# Minibinder mutations against a Campylobacter tetratricopeptide repeat protein

The target is a tetratricopeptide repeat protein from an uncultured Campylobacter species.

Target sequence: MYYKGIAGIEQNYKEAARLLKVTCDIGDPMACNNLGIMYNNGYGVKKDITKAVSCYKYACNKNNWRGCSSLGAYNIALGNKNTAVKYYKKACELGKNDSEAQNPSNKDFWQLTCELYKKLK

Starting binder: MKKFSIEEIARYFQYLFAQYETLEVLEKVVKSNSENPEENAELLKEIKKSLKSKKENTKELLKIIKESD

The two are predicted to dock like this:
């Protein structure tokens, strides 16, 4: 009760993580990528990088461009530049034919993924 | 030195991407929550403002990386 504002935000993060777990368990690769982000940052769940990477790998293996871009970013954080380039390349290629990636609200993120591939290769 | 390294750009992109993705999911959760509708309306307004800001920052970052070596 002390943290109504904070508790409201944290409650919404917990509900988001719960929904994403259910949806990822059904096999939705976008939900798995988003669940990975929650684990990577500790949003609504205990921060867990191992689970985050597993979620990203599942999404990328199911040809979700966001999952592949997330693995690119993870490998940059590790200093694994060559591995990051491979994932950014795959993400860029996947997004070319992906209607979600080409949606104006997402296009800049996809284009950034492609530029990261180009500058890092 | 004034130039951002590609690794710095990648880290900032990672931050923007994670924030944007998380805010999109949060928006859906808050929209489905019927409790405390006045507080939810204000929270949705702040989420939408933040989404717009992250999108604008992404456009600027895209311009920066395209002009970078």

Every structure and binding outcome described here is computed rather than measured.

## N33E and K59Q

Let's talk about N33E with K59Q. The pair is predicted to hurt binding. Binder loop residue Asn33 only grazes target Asn12, and its replacement puts a negative charge near target Glu15. On helix 2, Gln59 hydrogen-bonds to target Asp108 but lacks the lysine's complementary charge. Either electrostatic change could be the cost, and the starting design stays the baseline.

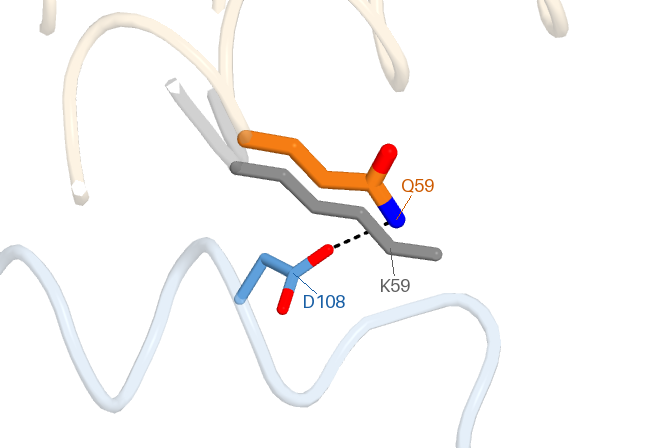
K59Q beside target Asp108, with the old side chain in gray, the new one in orange and the target in blue. Throughout, dashed lines are the polar contacts of just the one model drawn; some don't hold up in repeat predictions, and the text doesn't count them.

## L16V and L62I

Swapped into the baseline, L16V and L62I severely impair predicted binding. Position 16 on helix 1 skims target Phe109 either way, and Ile62 meets target Asp108, Gln111 and Leu112 just as the leucine does. The contacts don't explain the drop, though both new residues are beta-branched and suit helices less well than leucine. Neither is kept.

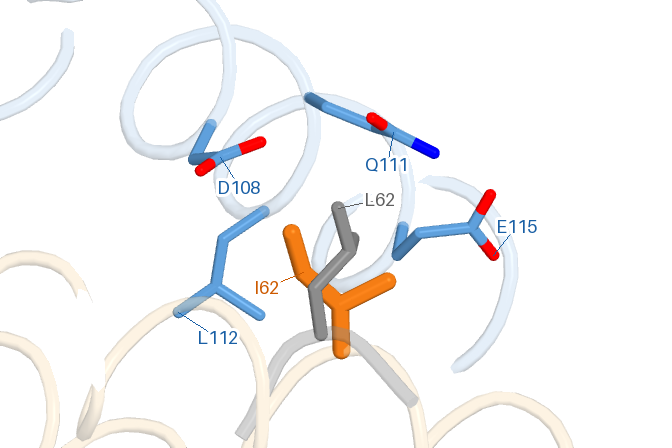
L62I with target Asp108, Gln111, Leu112 and Glu115.

## F13M and V30E

Per the model, F13M with V30E probably lowers affinity sharply. On helix 1, Phe13 lies against a hydrophobic patch of target Phe109, Leu112 and Leu116. Methionine trades Phe109 for Thr113. Glu30 adds a hydrogen bond to target Asn12, which the valine already touches, while binder Val29 loses target Glu15. The mutations' shares of the loss are unclear, and both are dropped.

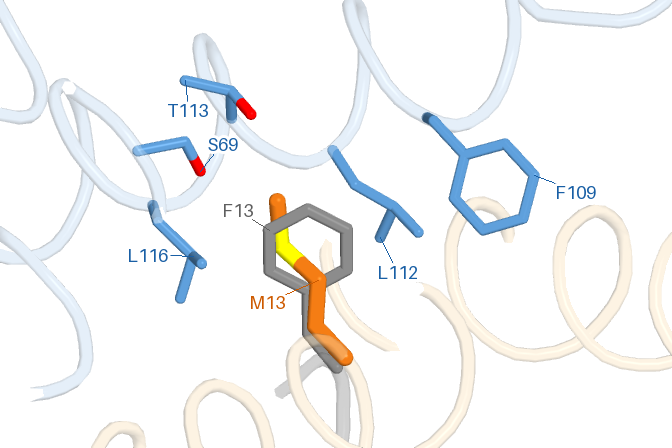
F13M among target Phe109, Leu112, Thr113 and Leu116.

## F13G and T58K

Next come F13G and T58K, which are predicted to hurt binding badly. Glycine leaves the target's hydrophobic patch largely uncovered at position 13. On helix 2, Lys58 bonds to the backbone of target Ser105 but gives up the threonine's contact with Leu112. Lost nonpolar packing is a plausible cause, and the baseline stands.

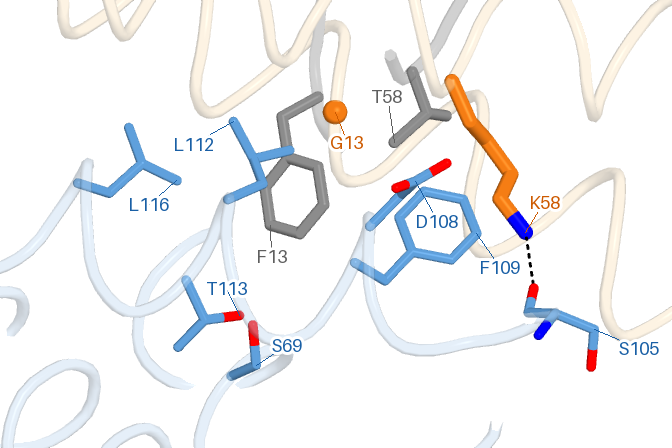
T58K and F13G near target Ser105, Asp108, Phe109, Leu112 and Leu116.

## V29G and L61V

Placed in the baseline, V29G and L61V impair predicted binding. Val29 rests against target Asn12, Glu15 and Ala16, which glycine hardly reaches, while Val61 still touches target Leu112. Binder Gln19 also loses its hydrogen bond to target Tyr43. Thinner packing and a more flexible helix 1 may both contribute. The pair is discarded.

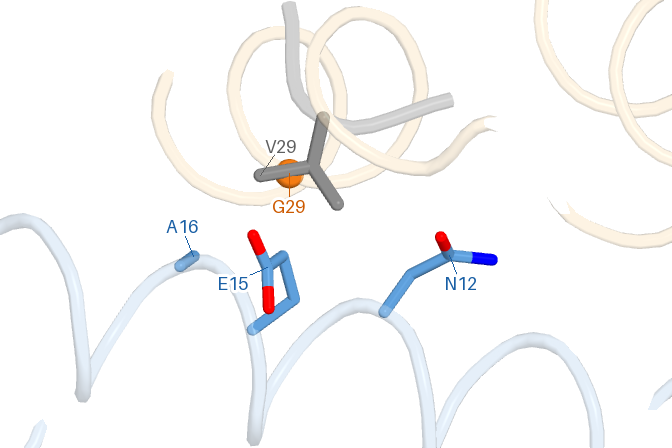
V29G opposite target Asn12, Glu15 and Ala16.

## E21T and L26F

Per the model, E21T with L26F probably leaves affinity about where it is. On helix 1, Glu21 forms a salt bridge with target Arg66 and touches Ile37. Threonine keeps Ile37, adds Asn34 and hydrogen-bonds to the arginine, so a neutral partner may suffice. Phe26 sits against target Asn12 and Tyr13, like the leucine. The baseline is unchanged.

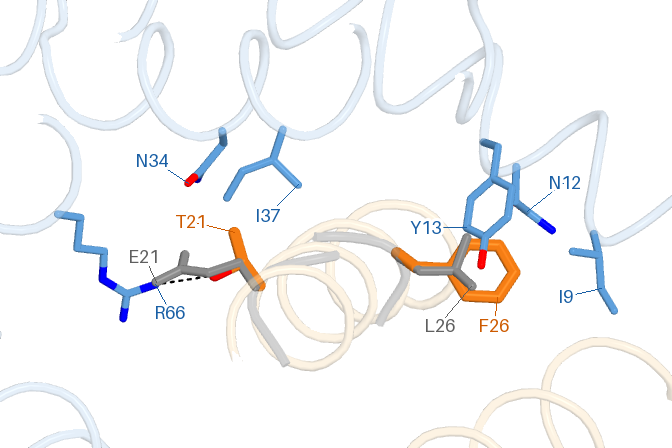
E21T and L26F with target Asn12, Tyr13, Asn34, Ile37 and Arg66.

## L43K and K55R

Let's talk about L43K with K55R, both on helix 2. They are predicted to help binding. Leu43 only brushes target Asn12, whereas lysine hydrogen-bonds to it and lies along target Ile6 and Gly8. Arg55 retains the contact with target Ser105. Elsewhere, binder Glu46 reaches target Ile6 and binder Lys59 forms a salt bridge with target Asp108. The wider interface may explain the gain, though neither mutation is tested alone. This design becomes the baseline.

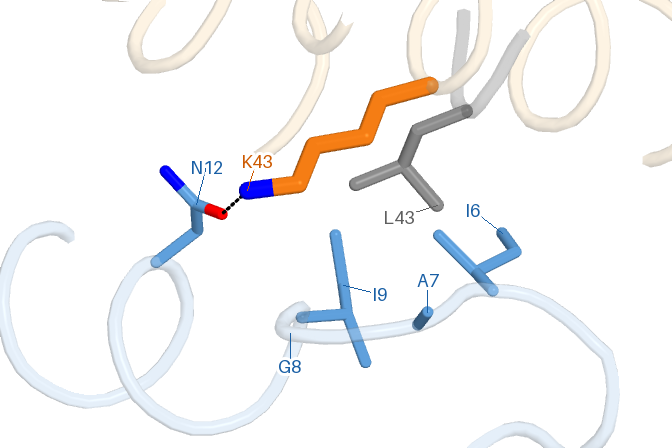
L43K beside target Ile6, Gly8 and Asn12.

## L26Y and K43Q

Swapped into the new baseline, L26Y and K43Q weaken predicted binding. Tyr26 keeps the leucine's current neighbors, target Ile9, Asn12 and Tyr13. Gln43 loses the lysine's contacts and only grazes target Ile9, and binder Glu46 leaves target Ile6. That retreat may matter, as may the added hydroxyl at position 26. Both mutations are dropped.

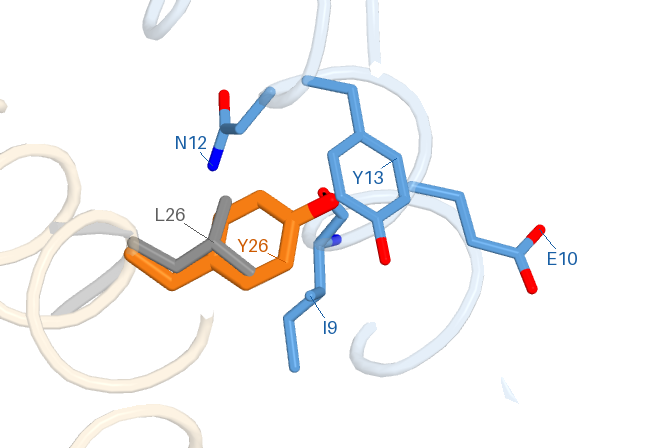
L26Y near target Ile9, Asn12 and Tyr13.

## A10G and L26I

Per the model, A10G with L26I probably lowers affinity. The methyl group of Ala10, on helix 1, fits against target Ile76 and Leu116, and glycine removes nearly all of that contact. Ile26 no longer reaches target Ile9, and binder Lys43 loses its bond to target Asn12. Looser packing at either mutated site could be responsible, and the baseline stays.

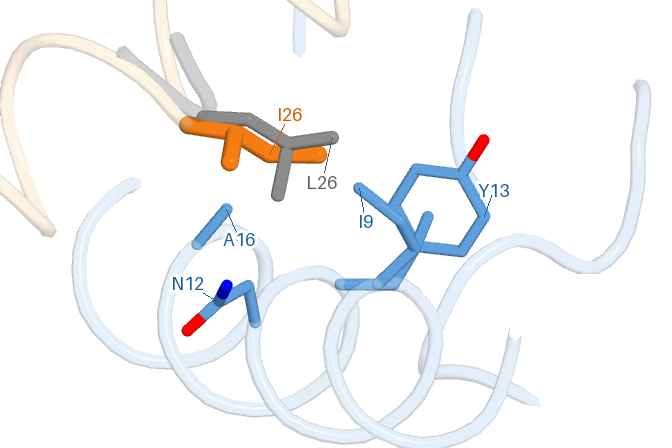
L26I with target Ile9, Asn12, Tyr13 and Ala16.

## E7I and F17M

Consider E7I with F17M, both on helix 1. They make little predicted difference to binding. Ile7 settles against target Ile76, which the glutamate only skims. Met17 keeps target Phe109 but loses the phenylalanine's contacts with Trp65 and Arg66. A gain and a loss may cancel, or both may be minor. Neither is carried forward.

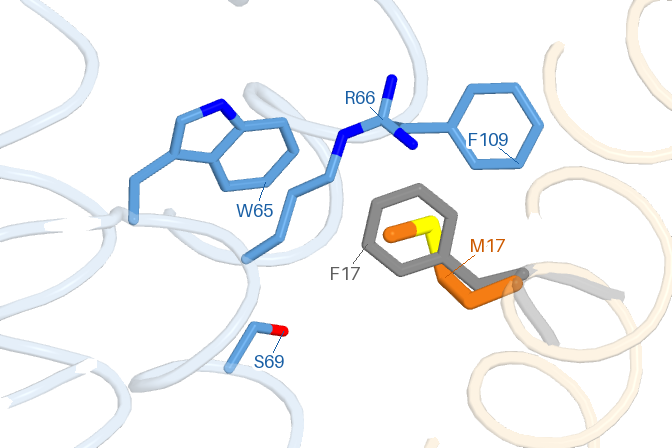
F17M facing target Trp65, Arg66 and Phe109.

## T22I and T58A

Introduced into the baseline, T22I and T58A boost predicted binding. Thr22, on helix 1, touches target Tyr13 and Tyr43. Isoleucine keeps both and extends to Ile37 and Met38, a nonpolar setting that should suit it better than a hydroxyl. Ala58 stays against target Phe109 but leaves Asp108. Binder Leu16 closes on target Phe109 and binder Tyr20 bonds to target Asn106, while binder Lys43 loses its hold. Better hydrophobic fit is a likely reason, with the credit unresolved. The pair joins the baseline.

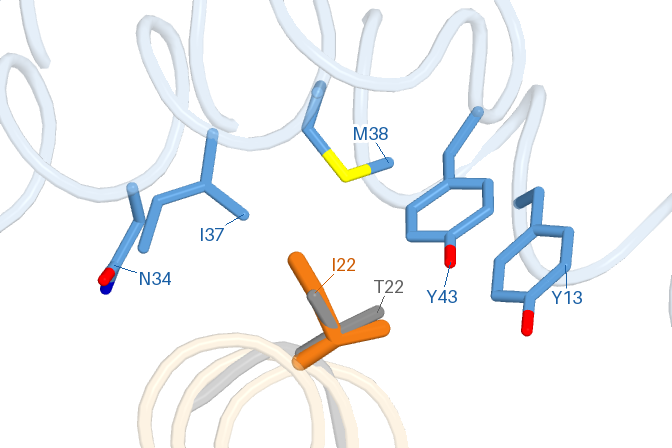
T22I among target Tyr13, Ile37, Met38 and Tyr43.

## F17Y and V25A

Per the model, F17Y with V25A probably lowers affinity by a large margin. Tyr17 preserves the ring's contacts and adds a hydrogen bond to target Arg66. Val25, on helix 1, nestles among target Ala16, Leu20 and Asn34, whereas alanine scarcely reaches Leu20. The resulting gap is the more obvious suspect, though the tyrosine is not cleared. Neither is kept.

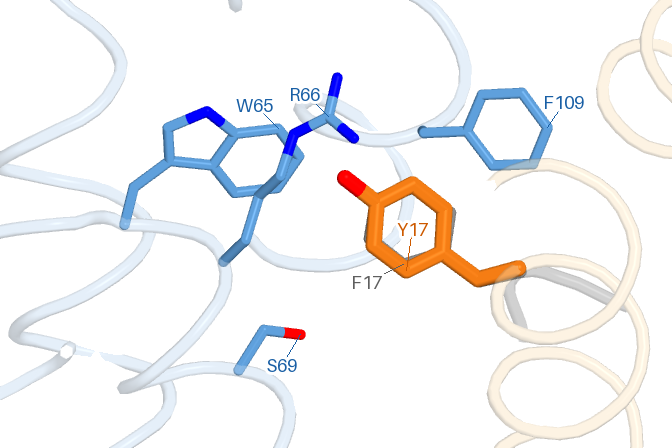
F17Y beside target Trp65, Arg66 and Phe109.

## F13I and Q19M

Let's talk about F13I with Q19M. They are predicted to hurt binding greatly. Ile13 holds target Leu112 and Leu116 but misses Phe109. Met19, on helix 1, touches target Tyr43 but loses the glutamine's hydrogen bond to it. Binder Tyr20 also loses its bonds to target Ser105 and Asn106, so the damage may be partly polar. The baseline stands.

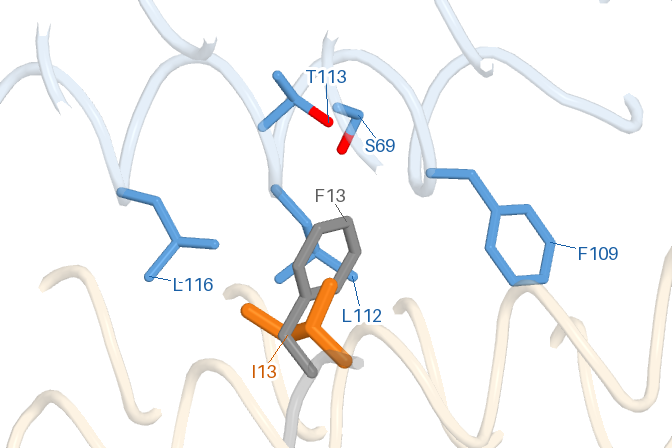
F13I against target Phe109, Leu112 and Leu116.

## R11W and E21Y

Swapped into the baseline, R11W and E21Y hardly alter predicted binding. Position 11, on helix 1, stays marginal near target Ile76. Tyr21 gives up the salt bridge to target Arg66 and a hydrogen bond to Asn33. It instead leans on Arg66 and Phe109 and bonds to Asn106, which may compensate. The pair is not adopted.

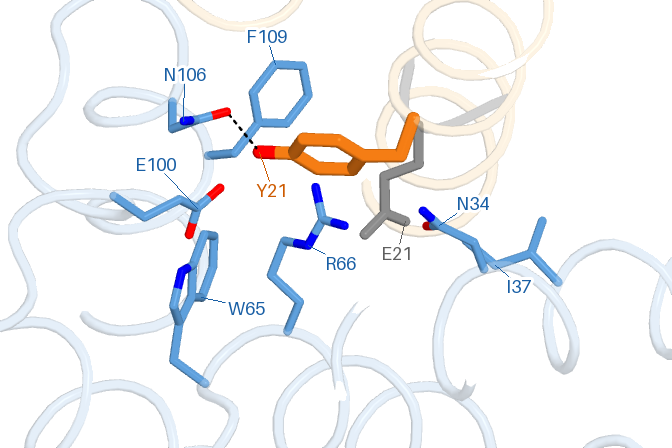
E21Y with target Arg66, Asn106 and Phe109.

## Y20V and I65K

Per the model, Y20V with I65K probably lowers affinity drastically. The variant cannot be placed reliably on the target, so only the old contacts offer clues. Tyr20, on helix 1, lies against target Phe109 and bonds to Asn106 and the Ser105 backbone, bonds that valine's side chain cannot make. Ile65, on helix 2, touches target Glu115, Leu116 and Lys119, and a lysine there could repel Lys119. Both mutations are discarded.

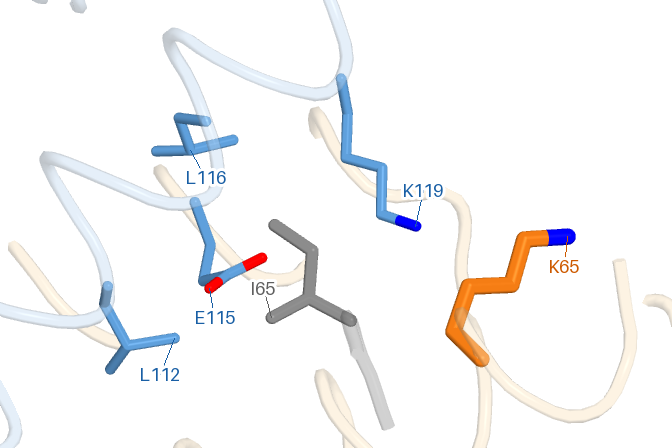
I65K laid onto the earlier design's pose, near target Leu112, Glu115, Leu116 and Lys119.

## K43E and S68N

Take K43E with S68N. They leave predicted binding essentially unchanged. Lys43 is by now only loosely in contact, and glutamate restores a hydrogen bond to target Asn12, so positive charge seems unnecessary here. Binder loop residue 68 bonds to target Lys119 through its backbone, which asparagine does equally. The baseline stays.

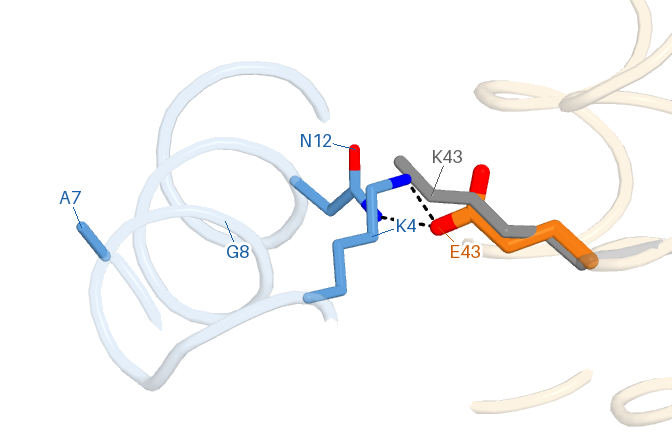
K43E near target Ala7, Gly8 and Asn12.

## F13I and E21Q

Swapped into the baseline, F13I and E21Q have little effect on predicted binding. Ile13 again misses target Phe109. Gln21 hydrogen-bonds to target Asn33 and Arg66 and keeps Ile37, without the salt bridge. Since F13I is tolerated here, the earlier large loss points toward Q19M or that particular combination, unless Gln21 is masking a cost. Neither mutation is kept.

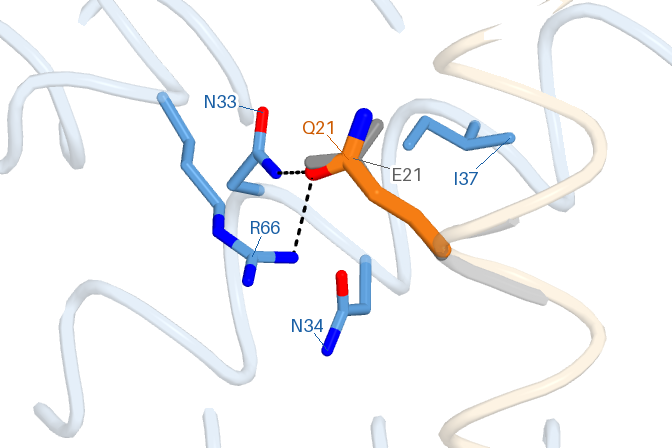
E21Q with target Asn33, Ile37 and Arg66.

## The design with T22I, L43K, K55R and T58A

The best design carries these four mutations. It is predicted to bind far better than the start, with a confidently modelled interface.

Final binder: MKKFSIEEIARYFQYLFAQYEILEVLEKVVKSNSENPEENAEKLKEIKKSLKSKRENAKELLKIIKESD

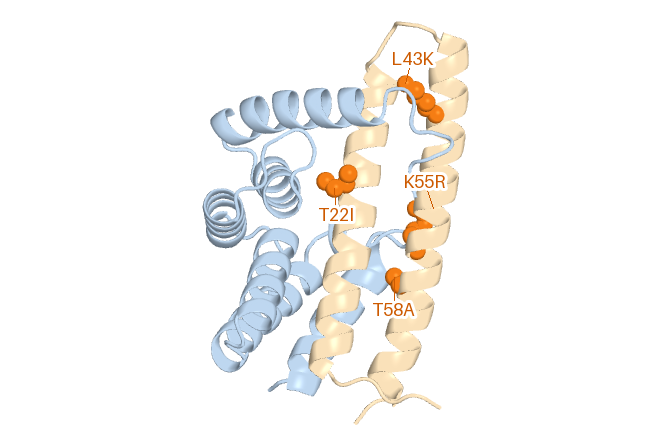
The final complex, with the target in pale blue, the binder in pale orange and the side chains that differ from the start as orange spheres.

## What the target wants

The predictions favor nonpolar cover on two target surfaces, although paired mutations make each single-position lesson an inference. Binder Ala10, Phe13, Leu16, Phe17, Ala58, Leu61, Leu62 and Ile65 cover the face formed by target Ile76, Phe109, Leu112 and Leu116. Position 13 appears to need hydrophobic bulk, though not necessarily a ring, while a small residue suits 58. Binder Ile22, Val25, Leu26 and Val29 cover the face around target Tyr13, Ala16, Leu20, Ile37 and Met38, where medium-sized aliphatic side chains are favored.

Among the binder's polar contacts, the predictions favor keeping Gln19 for target Tyr43 and Tyr20 for target Ser105 and Asn106. Position 21 accepts varied hydrogen-bonding side chains near target Arg66. Lys43 and Arg55 improve predicted binding together, but glutamate also serves at 43.

The changes to avoid are those seen in designs with weaker predicted binding: glycine at 10, 13 or 29, alanine at 25, beta-branched replacements for Leu16 and Leu62, and like charges brought near target Glu15 or Lys119. An added hydrogen bond is no guarantee of a predicted gain, especially when packing is lost in the same step.